Designing a nanobody against a bacterial STAS domain protein

The site on this bacterial STAS domain-containing protein posed a problem of mixed chemistry. Tryptophans, methionines and other nonpolar side chains lay on helices and loops, close beside acidic and basic residues. A binder had to cover the greasy surface without stranding charged groups away from water. Every structure and binding outcome here came from prediction, and none was measured.

Target sequence: MPKVEVRISGAPEKEKIQSKLAFSAIVKGDVIIQSRLESDATLNDHLVWLWGMLKNERRFLKTLQAEGARISCHCTTSKREIHLLPNAAEMIHLLGIELIIETKSSS

Starting nanobody sequence: QVQLQESGGGLVQAGGSLRLSCAASGNTISGYFVGWYRQAPGKEREFVAGILRSSTYYADSVKGRFTISRDNAKNTVYLQMNSLKPEDTAVYYCAALSPYGVNSYWGQGTQVTVSS

The two are predicted to dock like this:
């Protein structure tokens, strides 16, 4: 099952960022917005959820990036196939962030 | 292509309850991400509660007091607001986001006023 979150690294004033962004927390120096969807959600479901939370914050995110923050969407999955629908790809483009997919195998 | 109409707002005493409705027309919203947002005077619009399929999500400030639900037969999403506080006073909006698009459809809003 995919685990999906947006990570904001290298930003000053993390508490201000955290108070502005719903479902966010400060974790090991990063501001994290973790998708709250259940375990049967697809990558596309998670991206729709994150888009719903972040689409109106796009200017704010761009300001943070201009100030040196690195913003990316991280997906961790054990799935062999990763399906990205056109609207989800468009959402990542419109947010202006990197999508990073980490595939994990059991150890 | 989706129109949303909120109803159920009004004036209520602190500790009271209200139920907001968001009725959709023009298309079914059964698969949409539907959320309630609120905006108090002089403040930015903030997320209150959301539903996607059977999963529900709440802002920390309303968790335990508000419940979002969906009736697909009526193409309507509800927000049950209990234990209301003066700080819940705001215009409440519903918004629907298609699982296959990027644009949201918004209602016109309904005023909720909680007196102390």
């Amino acid at each position: 099952m995919p685990k999906v979150e947006v990570r904001i690294s290298g930003a000053p004033e993390k508490e201000k960022i955290q108070s502005k962004l719903a479902f966010s927390a400060i974790v090991k120096g990063d501001v994290i917005i973790q998708s709250r969807l259940e375990s049967d959600a697809t990558l596309n479901d998670h991206l729709v959820w994150l888009w719903g939370m972040l689409k109106n914050e796009r200017r704010f995110l761009k300001t943070l990036q201009a100030e040196g923050a690195r913003i990316s969407c991280h997906c961790t999955t054990s799935k062999r196939e990763i399906h990205l629908l056109p609207n989800a790809a468009e959402m990542i483009h419109l947010l202006g962030i990197e999508l990073i997919i980490e595939t994990k195998s059991s150890s | 292509q989706v129109q949303l109409q909120e109803s159920g707002g009004g004036l209520v005493q602190a500790g009271g309850s209200l139920r907001l409705s968001c009725a959709a027309s023009g298309n079914t919203i059964s698969g949409y991400f539907v959320g309630w947002y609120r905006q108090a005077p002089g403040k930015e619009r903030e997320f209150v509660a959301g539903i996607l399929r059977s999963s529900t999500y709440y802002a920390d400030s309303v968790k335990g007091r508000f419940t979002i639900s969906r009736d697909n037969a009526k193409n309507t999403v509800y927000l049950q607001m209990n234990s209301l506080k003066p700080e819940d006073t705001a215009v409440y909006y519903c918004a629907a986001l298609s699982p296959y698009g990027v644009n949201s459809y918004w209602g016109q809003g309904t005023q909720v006023t909680v007196s102390s």

Residues are numbered sequentially along each chain, not by an antibody scheme. Mutations always belong to the binder, and each variant was compared with the parent, the best design up to that point. At the start, the binder's CDR1 and CDR2 loops lay around target W49, while CDR3 reached target W51 and N87.

1. Y100N changed a CDR3 tyrosine that rested against target L85. The variant ranked far worse, and no reliable binding pose emerged. Asparagine is short and polar, so it probably could not replace the broad ring next to that leucine.

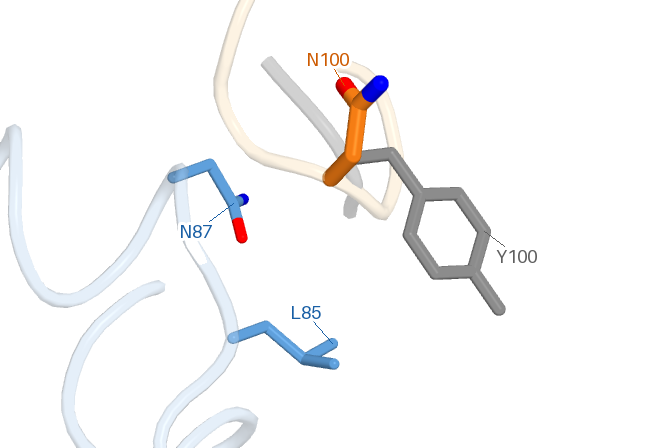
Y100N laid onto the parent's pose near target L85 and N87, with the old side chain gray, the new one orange and target residues blue. Throughout, dashed lines are the polar contacts of just the one model drawn; a bond that most other predictions lack is treated as absent in the text.

2. L52F and S55T came together in CDR2, where the leucine touched target L37 and the serine grazed target E38. The pair ranked far better and became the parent. F52 reached target L37, D45, V48 and W49, while T55 only brushed the target's loop, and binder K63 no longer sat near the like charge of target R36. The ring plausibly filled a nonpolar space, though this variant alone could not divide the credit.

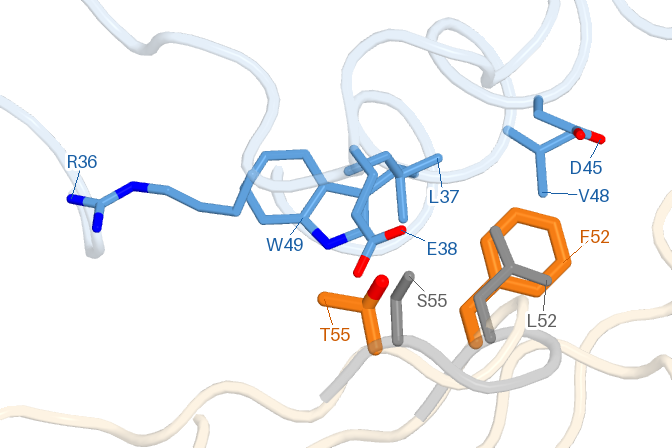
L52F and S55T with target R36, L37, E38, D45, V48 and W49.

3. F33Q replaced a CDR1 ring lying against target W49 and G52. This ranked better and was carried forward. The glutamine hydrogen-bonded to the backbone of target W49, and a slim, flexible side chain may have fitted against the helix more easily than a rigid ring.

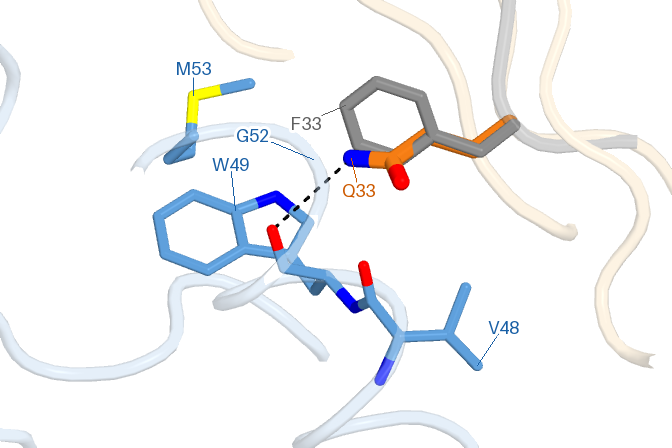
F33Q with target V48, W49, G52 and M53.

4. F52K put lysine in place of the ring that contacted target L37, D45, V48 and W49. It ranked far worse, with no dependable model of the complex. Despite the nearby aspartate, burying a charge among mostly nonpolar neighbors was probably too costly.

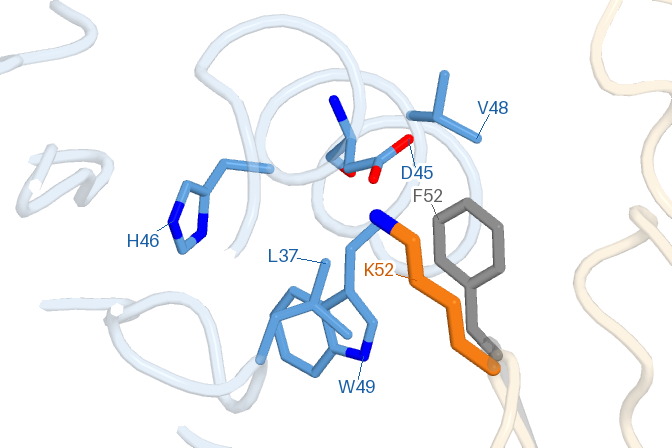
F52K laid onto the parent's pose near target L37, D45, H46, V48 and W49.

5. G101Y and S104R altered CDR3, where the glycine's backbone hydrogen-bonded to target N87 and the serine just reached target K55. Together they ranked worse. R104 hydrogen-bonded to target N56 and the backbone of target G52, but Y101 lost the bond to N87, and binder L97 and Y100 left their nonpolar partners. The new bonds apparently did not repay the disturbance to the loop.

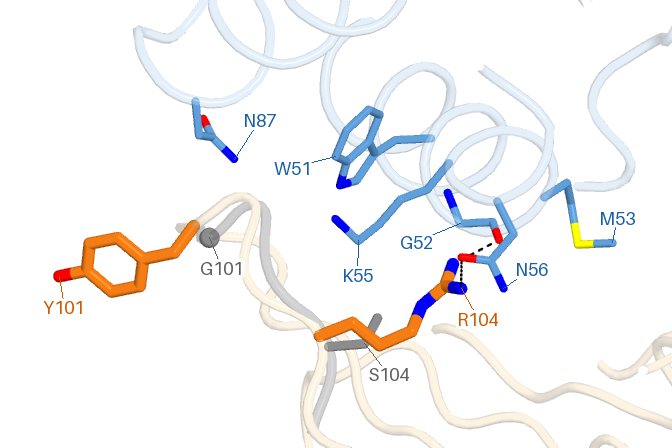
S104R and G101Y with target W51, G52, M53, K55, N56 and N87.

6. Q33M exchanged the glutamine bonded to the backbone of target W49 for a nonpolar chain of similar length. The variant ranked better, making it the new parent. M33 nestled against target V48, W49, G52 and M53, and binder R53 gained contact with target D45. Methionine likely kept the useful flexibility while matching the greasy surface more closely.

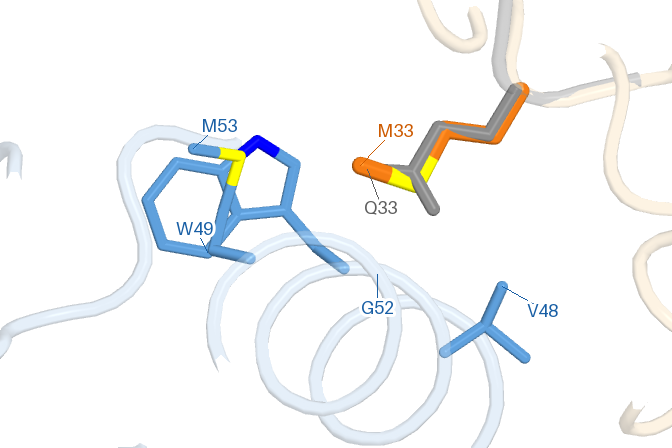
Q33M with target V48, W49, G52 and M53.

7. F52W enlarged the ring seated among target L37, D45, V48 and W49. The result ranked worse. Tryptophan kept the same partners, but binder M33 lost target V48 and M53, and binder R53 no longer lay snugly against target D45. The extra bulk seemed to displace its neighbors.

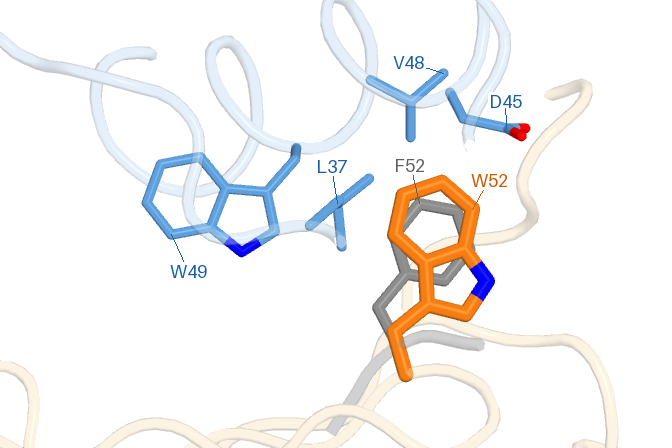
F52W with target L37, D45, V48 and W49.

8. Y57M and P99E changed a CDR2 tyrosine touching target F23 and W49, and a CDR3 proline whose backbone bonded to target N87. This combination ranked far worse. M57 touched target R36, W49 and M53 but missed F23, while E99 kept the backbone bond and brought its negative charge near target D45. Lost aromatic contact, repulsion or both could have been responsible.

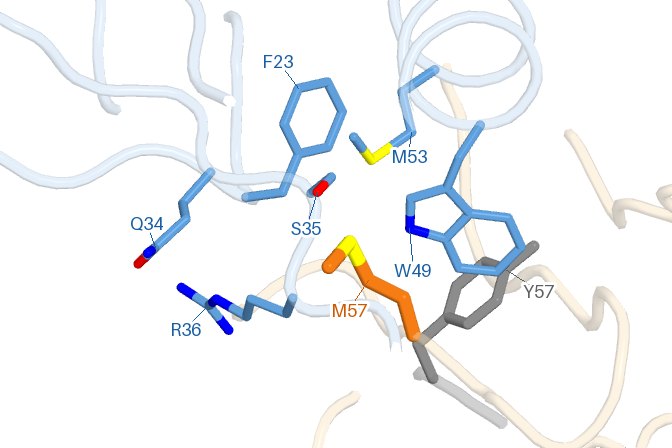
Y57M with target F23, Q34, S35, R36, W49 and M53.

9. F52L restored the original leucine in place of the ring against target L37, D45, V48 and W49. The reversion ranked worse. Leucine reached only L37 and W49, leaving the other partners behind. Because T55 remained, this isolated a benefit of phenylalanine, most likely its fuller coverage of the patch.

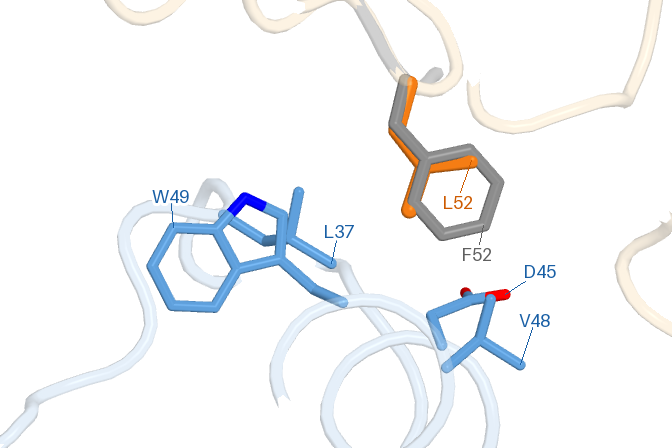
F52L with target L37, D45, V48 and W49.

10. M33Y and V102L were made together. The methionine had covered target V48, W49, G52 and M53, and the CDR3 valine had touched target W51, N87, E90 and M91. The double mutant ranked worse. Y33 bonded to the backbone of target D45 but gave up G52 and M53, and binder F52 lost target V48 and W49. L102 kept a backbone bond to W51 but no longer packed against it. Crowding between the binder's rings was plausible, although neither mutation was isolated.

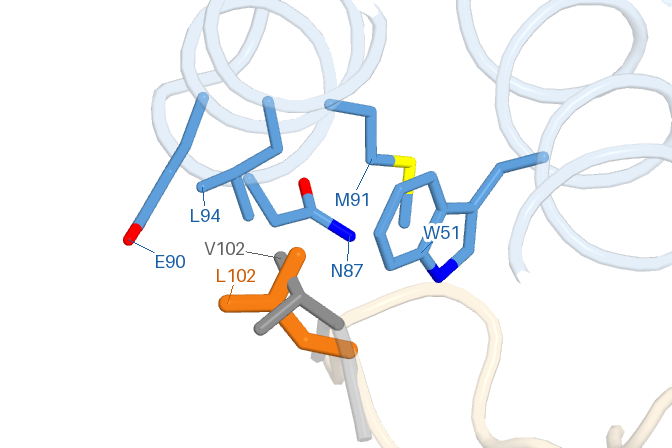
V102L with target W51, N87, E90, M91 and L94.

11. V102I added a methyl group to the valine that bonded to target W51 through its backbone and touched target W51, N87, E90 and M91. The ranking stayed about level, and the parent was retained. Isoleucine reproduced all these contacts, suggesting room for the extra carbon but little use for it.

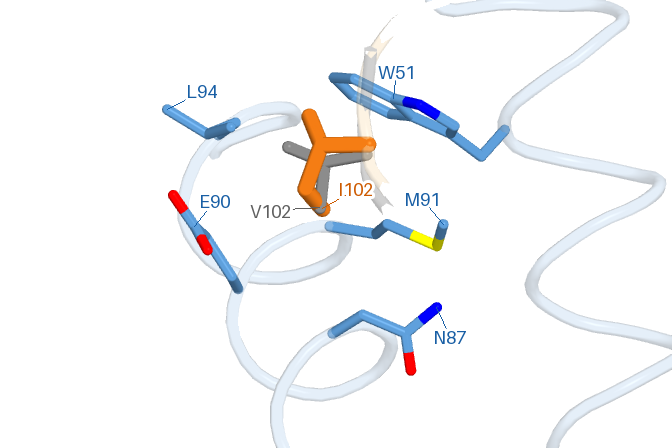
V102I with target W51, N87, E90, M91 and L94.

12. F52Y added a hydroxyl to the ring beside target L37, D45, V48 and W49. This ranked about the same, so phenylalanine stayed. Tyrosine preserved the contacts and hydrogen-bonded to D45, a gain that may only have offset the cost of taking both polar groups from water.

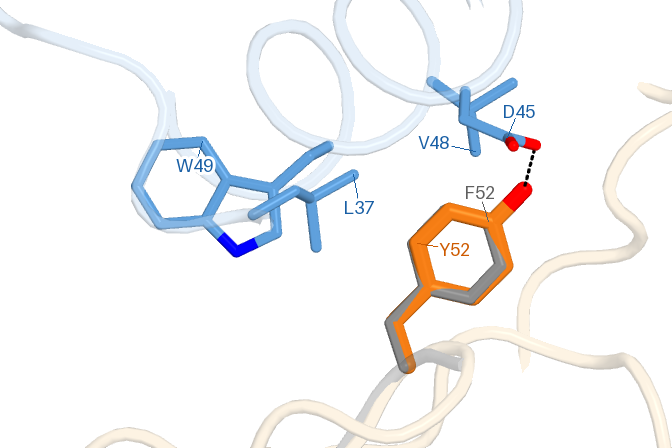
F52Y with target L37, D45, V48 and W49.

13. F52R substituted arginine for the same ring, which bridged target L37 and the helix bearing target D45, V48 and W49. The variant ranked far worse and yielded no trustworthy pose. As with lysine, a positive charge seemed ill suited to this largely nonpolar space.

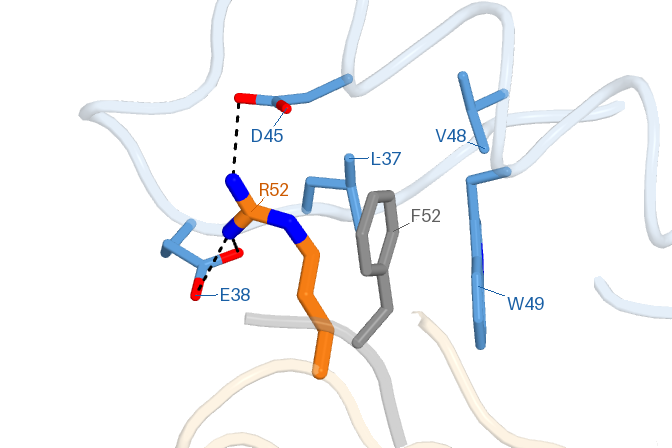
F52R with target L37, E38, D45, V48 and W49.

14. P99T and S104L replaced the proline with a backbone bond to target N87 and the serine now hydrogen-bonded to target K55. The pair ranked worse. T99 retained its bond, whereas L104 merely leaned on the lysine. Losing that polar interaction or the proline's stiffness could each have explained the decline.

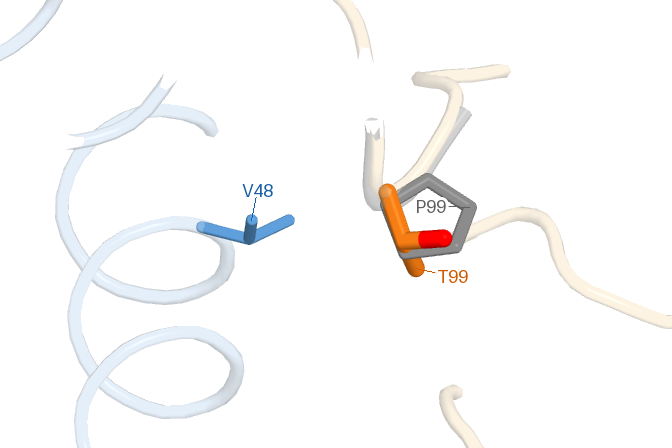
P99T with target V48.

15. Y57E placed an acid where tyrosine had met target F23 and W49. It ranked worse than the parent. E57 touched target W49 and M53 but not F23, and binder M33 lost target M53. New salt bridges from binder R53 to target E38 and D40 apparently could not make up for the missing ring.

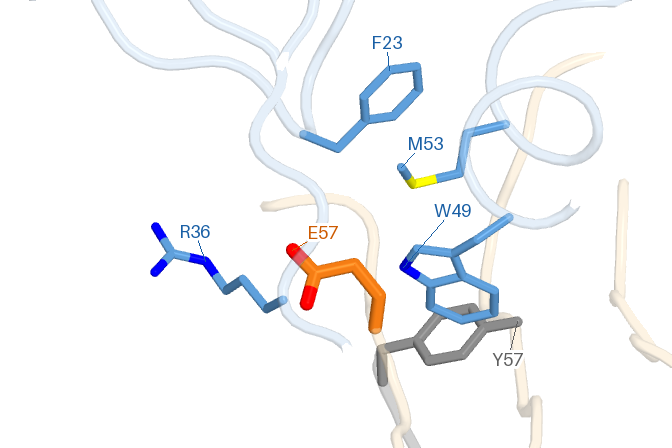
Y57E with target F23, R36, W49 and M53.

16. V102R introduced a long, charged chain for the valine among target W51, N87, E90 and M91. The variant ranked worse. Arginine formed a salt bridge with E90 and reached target L94, but lost N87 and M91. A compact nonpolar fit seemed to matter more here than pairing charges.

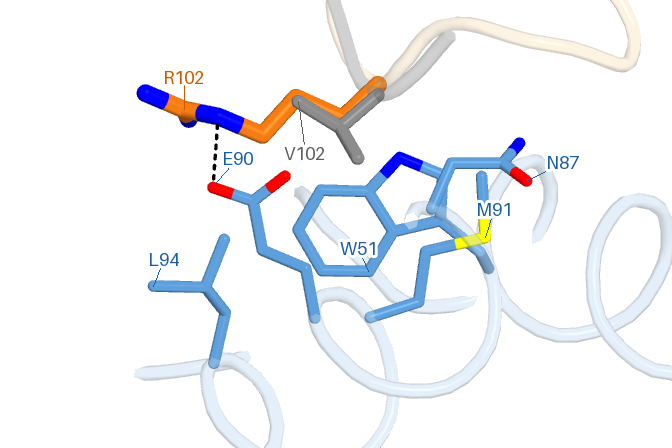
V102R with target W51, N87, E90, M91 and L94.

17. F52L and Y100F combined removal of the ring against target L37, D45, V48 and W49 with removal of the hydroxyl from the tyrosine beside target L85. Together they ranked far worse. L52 again reached only L37 and W49, while F100 still touched L85. The drop exceeded that for F52L alone, hinting at a role for the hydroxyl, though the contacts did not explain it.

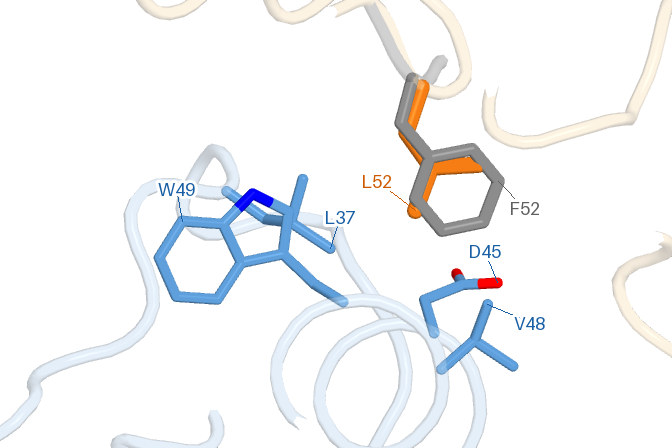
F52L with target L37, D45, V48 and W49.

18. Y57V shortened the side chain that spanned target F23 and W49. This ranked far worse. Valine touched target W49 and M53 but missed F23, and binder M33 lost target V48 and M53. Nonpolar character alone was apparently insufficient without the reach of the ring.

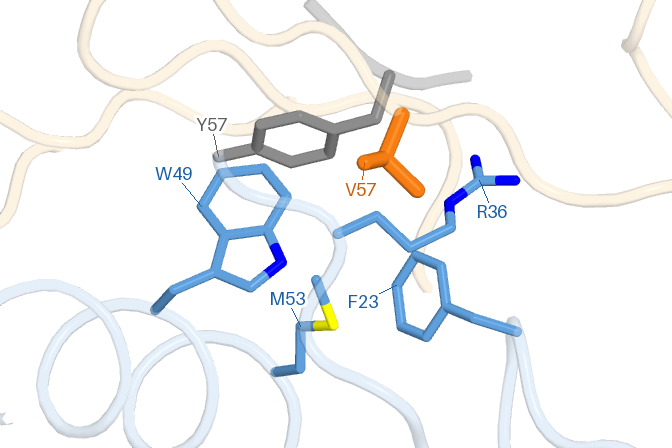
Y57V with target F23, R36, W49 and M53.

19. L97Y and G101P changed the CDR3 leucine touching target V48 and the glycine bonded to target N87. The variant ranked worse. Y97 met target W51, G52 and K55 and hydrogen-bonded to target N56, but P101 made no lasting contact. Binder Y100 also lost target L85, and binder V102 lost its backbone bond to target W51. Either mutation could have reshaped the loop, and proline notably has no backbone NH to donate.

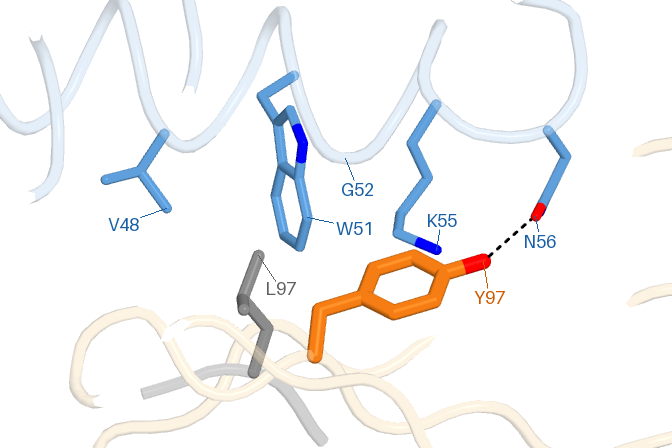
L97Y with target V48, W51, G52, K55 and N56.

The best design was variant 6, carrying F33M, L52F and S55T. It ranked far better than the starting nanobody, and its interface was predicted with confidence.

Final sequence: QVQLQESGGGLVQAGGSLRLSCAASGNTISGYMVGWYRQAPGKEREFVAGIFRSTTYYADSVKGRFTISRDNAKNTVYLQMNSLKPEDTAVYYCAALSPYGVNSYWGQGTQVTVSS

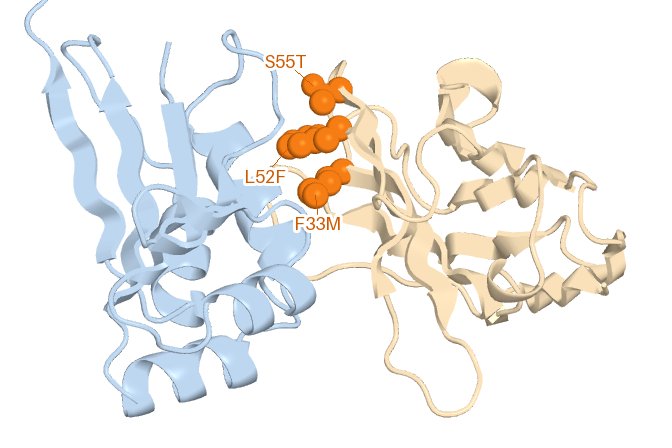
The final complex, with the target pale blue, the binder pale orange and the side chains that differ from the start as orange spheres.

The predictions favored a closely fitted nonpolar core around target V48 and W49. In the binder, that meant flexible methionine at 33, phenylalanine or tyrosine at 52, and tyrosine at 57 reaching target F23. In CDR3 they favored Y100 against target L85 and valine or isoleucine at 102 against target W51 and M91. Keeping binder L97, P99, G101 and S104 also looked prudent, although these were changed only in pairs. Binder F47 and the salt bridges from binder E44 to target K20 and binder R53 to target D45 completed the modelled interface, but were never mutated.

The predictions argued against a positive charge at binder position 52 or 102, a larger ring or a smaller side chain at 52, loss of the ring at 57 or 100, and disruption of the CDR3 backbone bonds to target W51 and N87. Extra hydrogen bonds and salt bridges were not favored when they came at the expense of the nonpolar fit.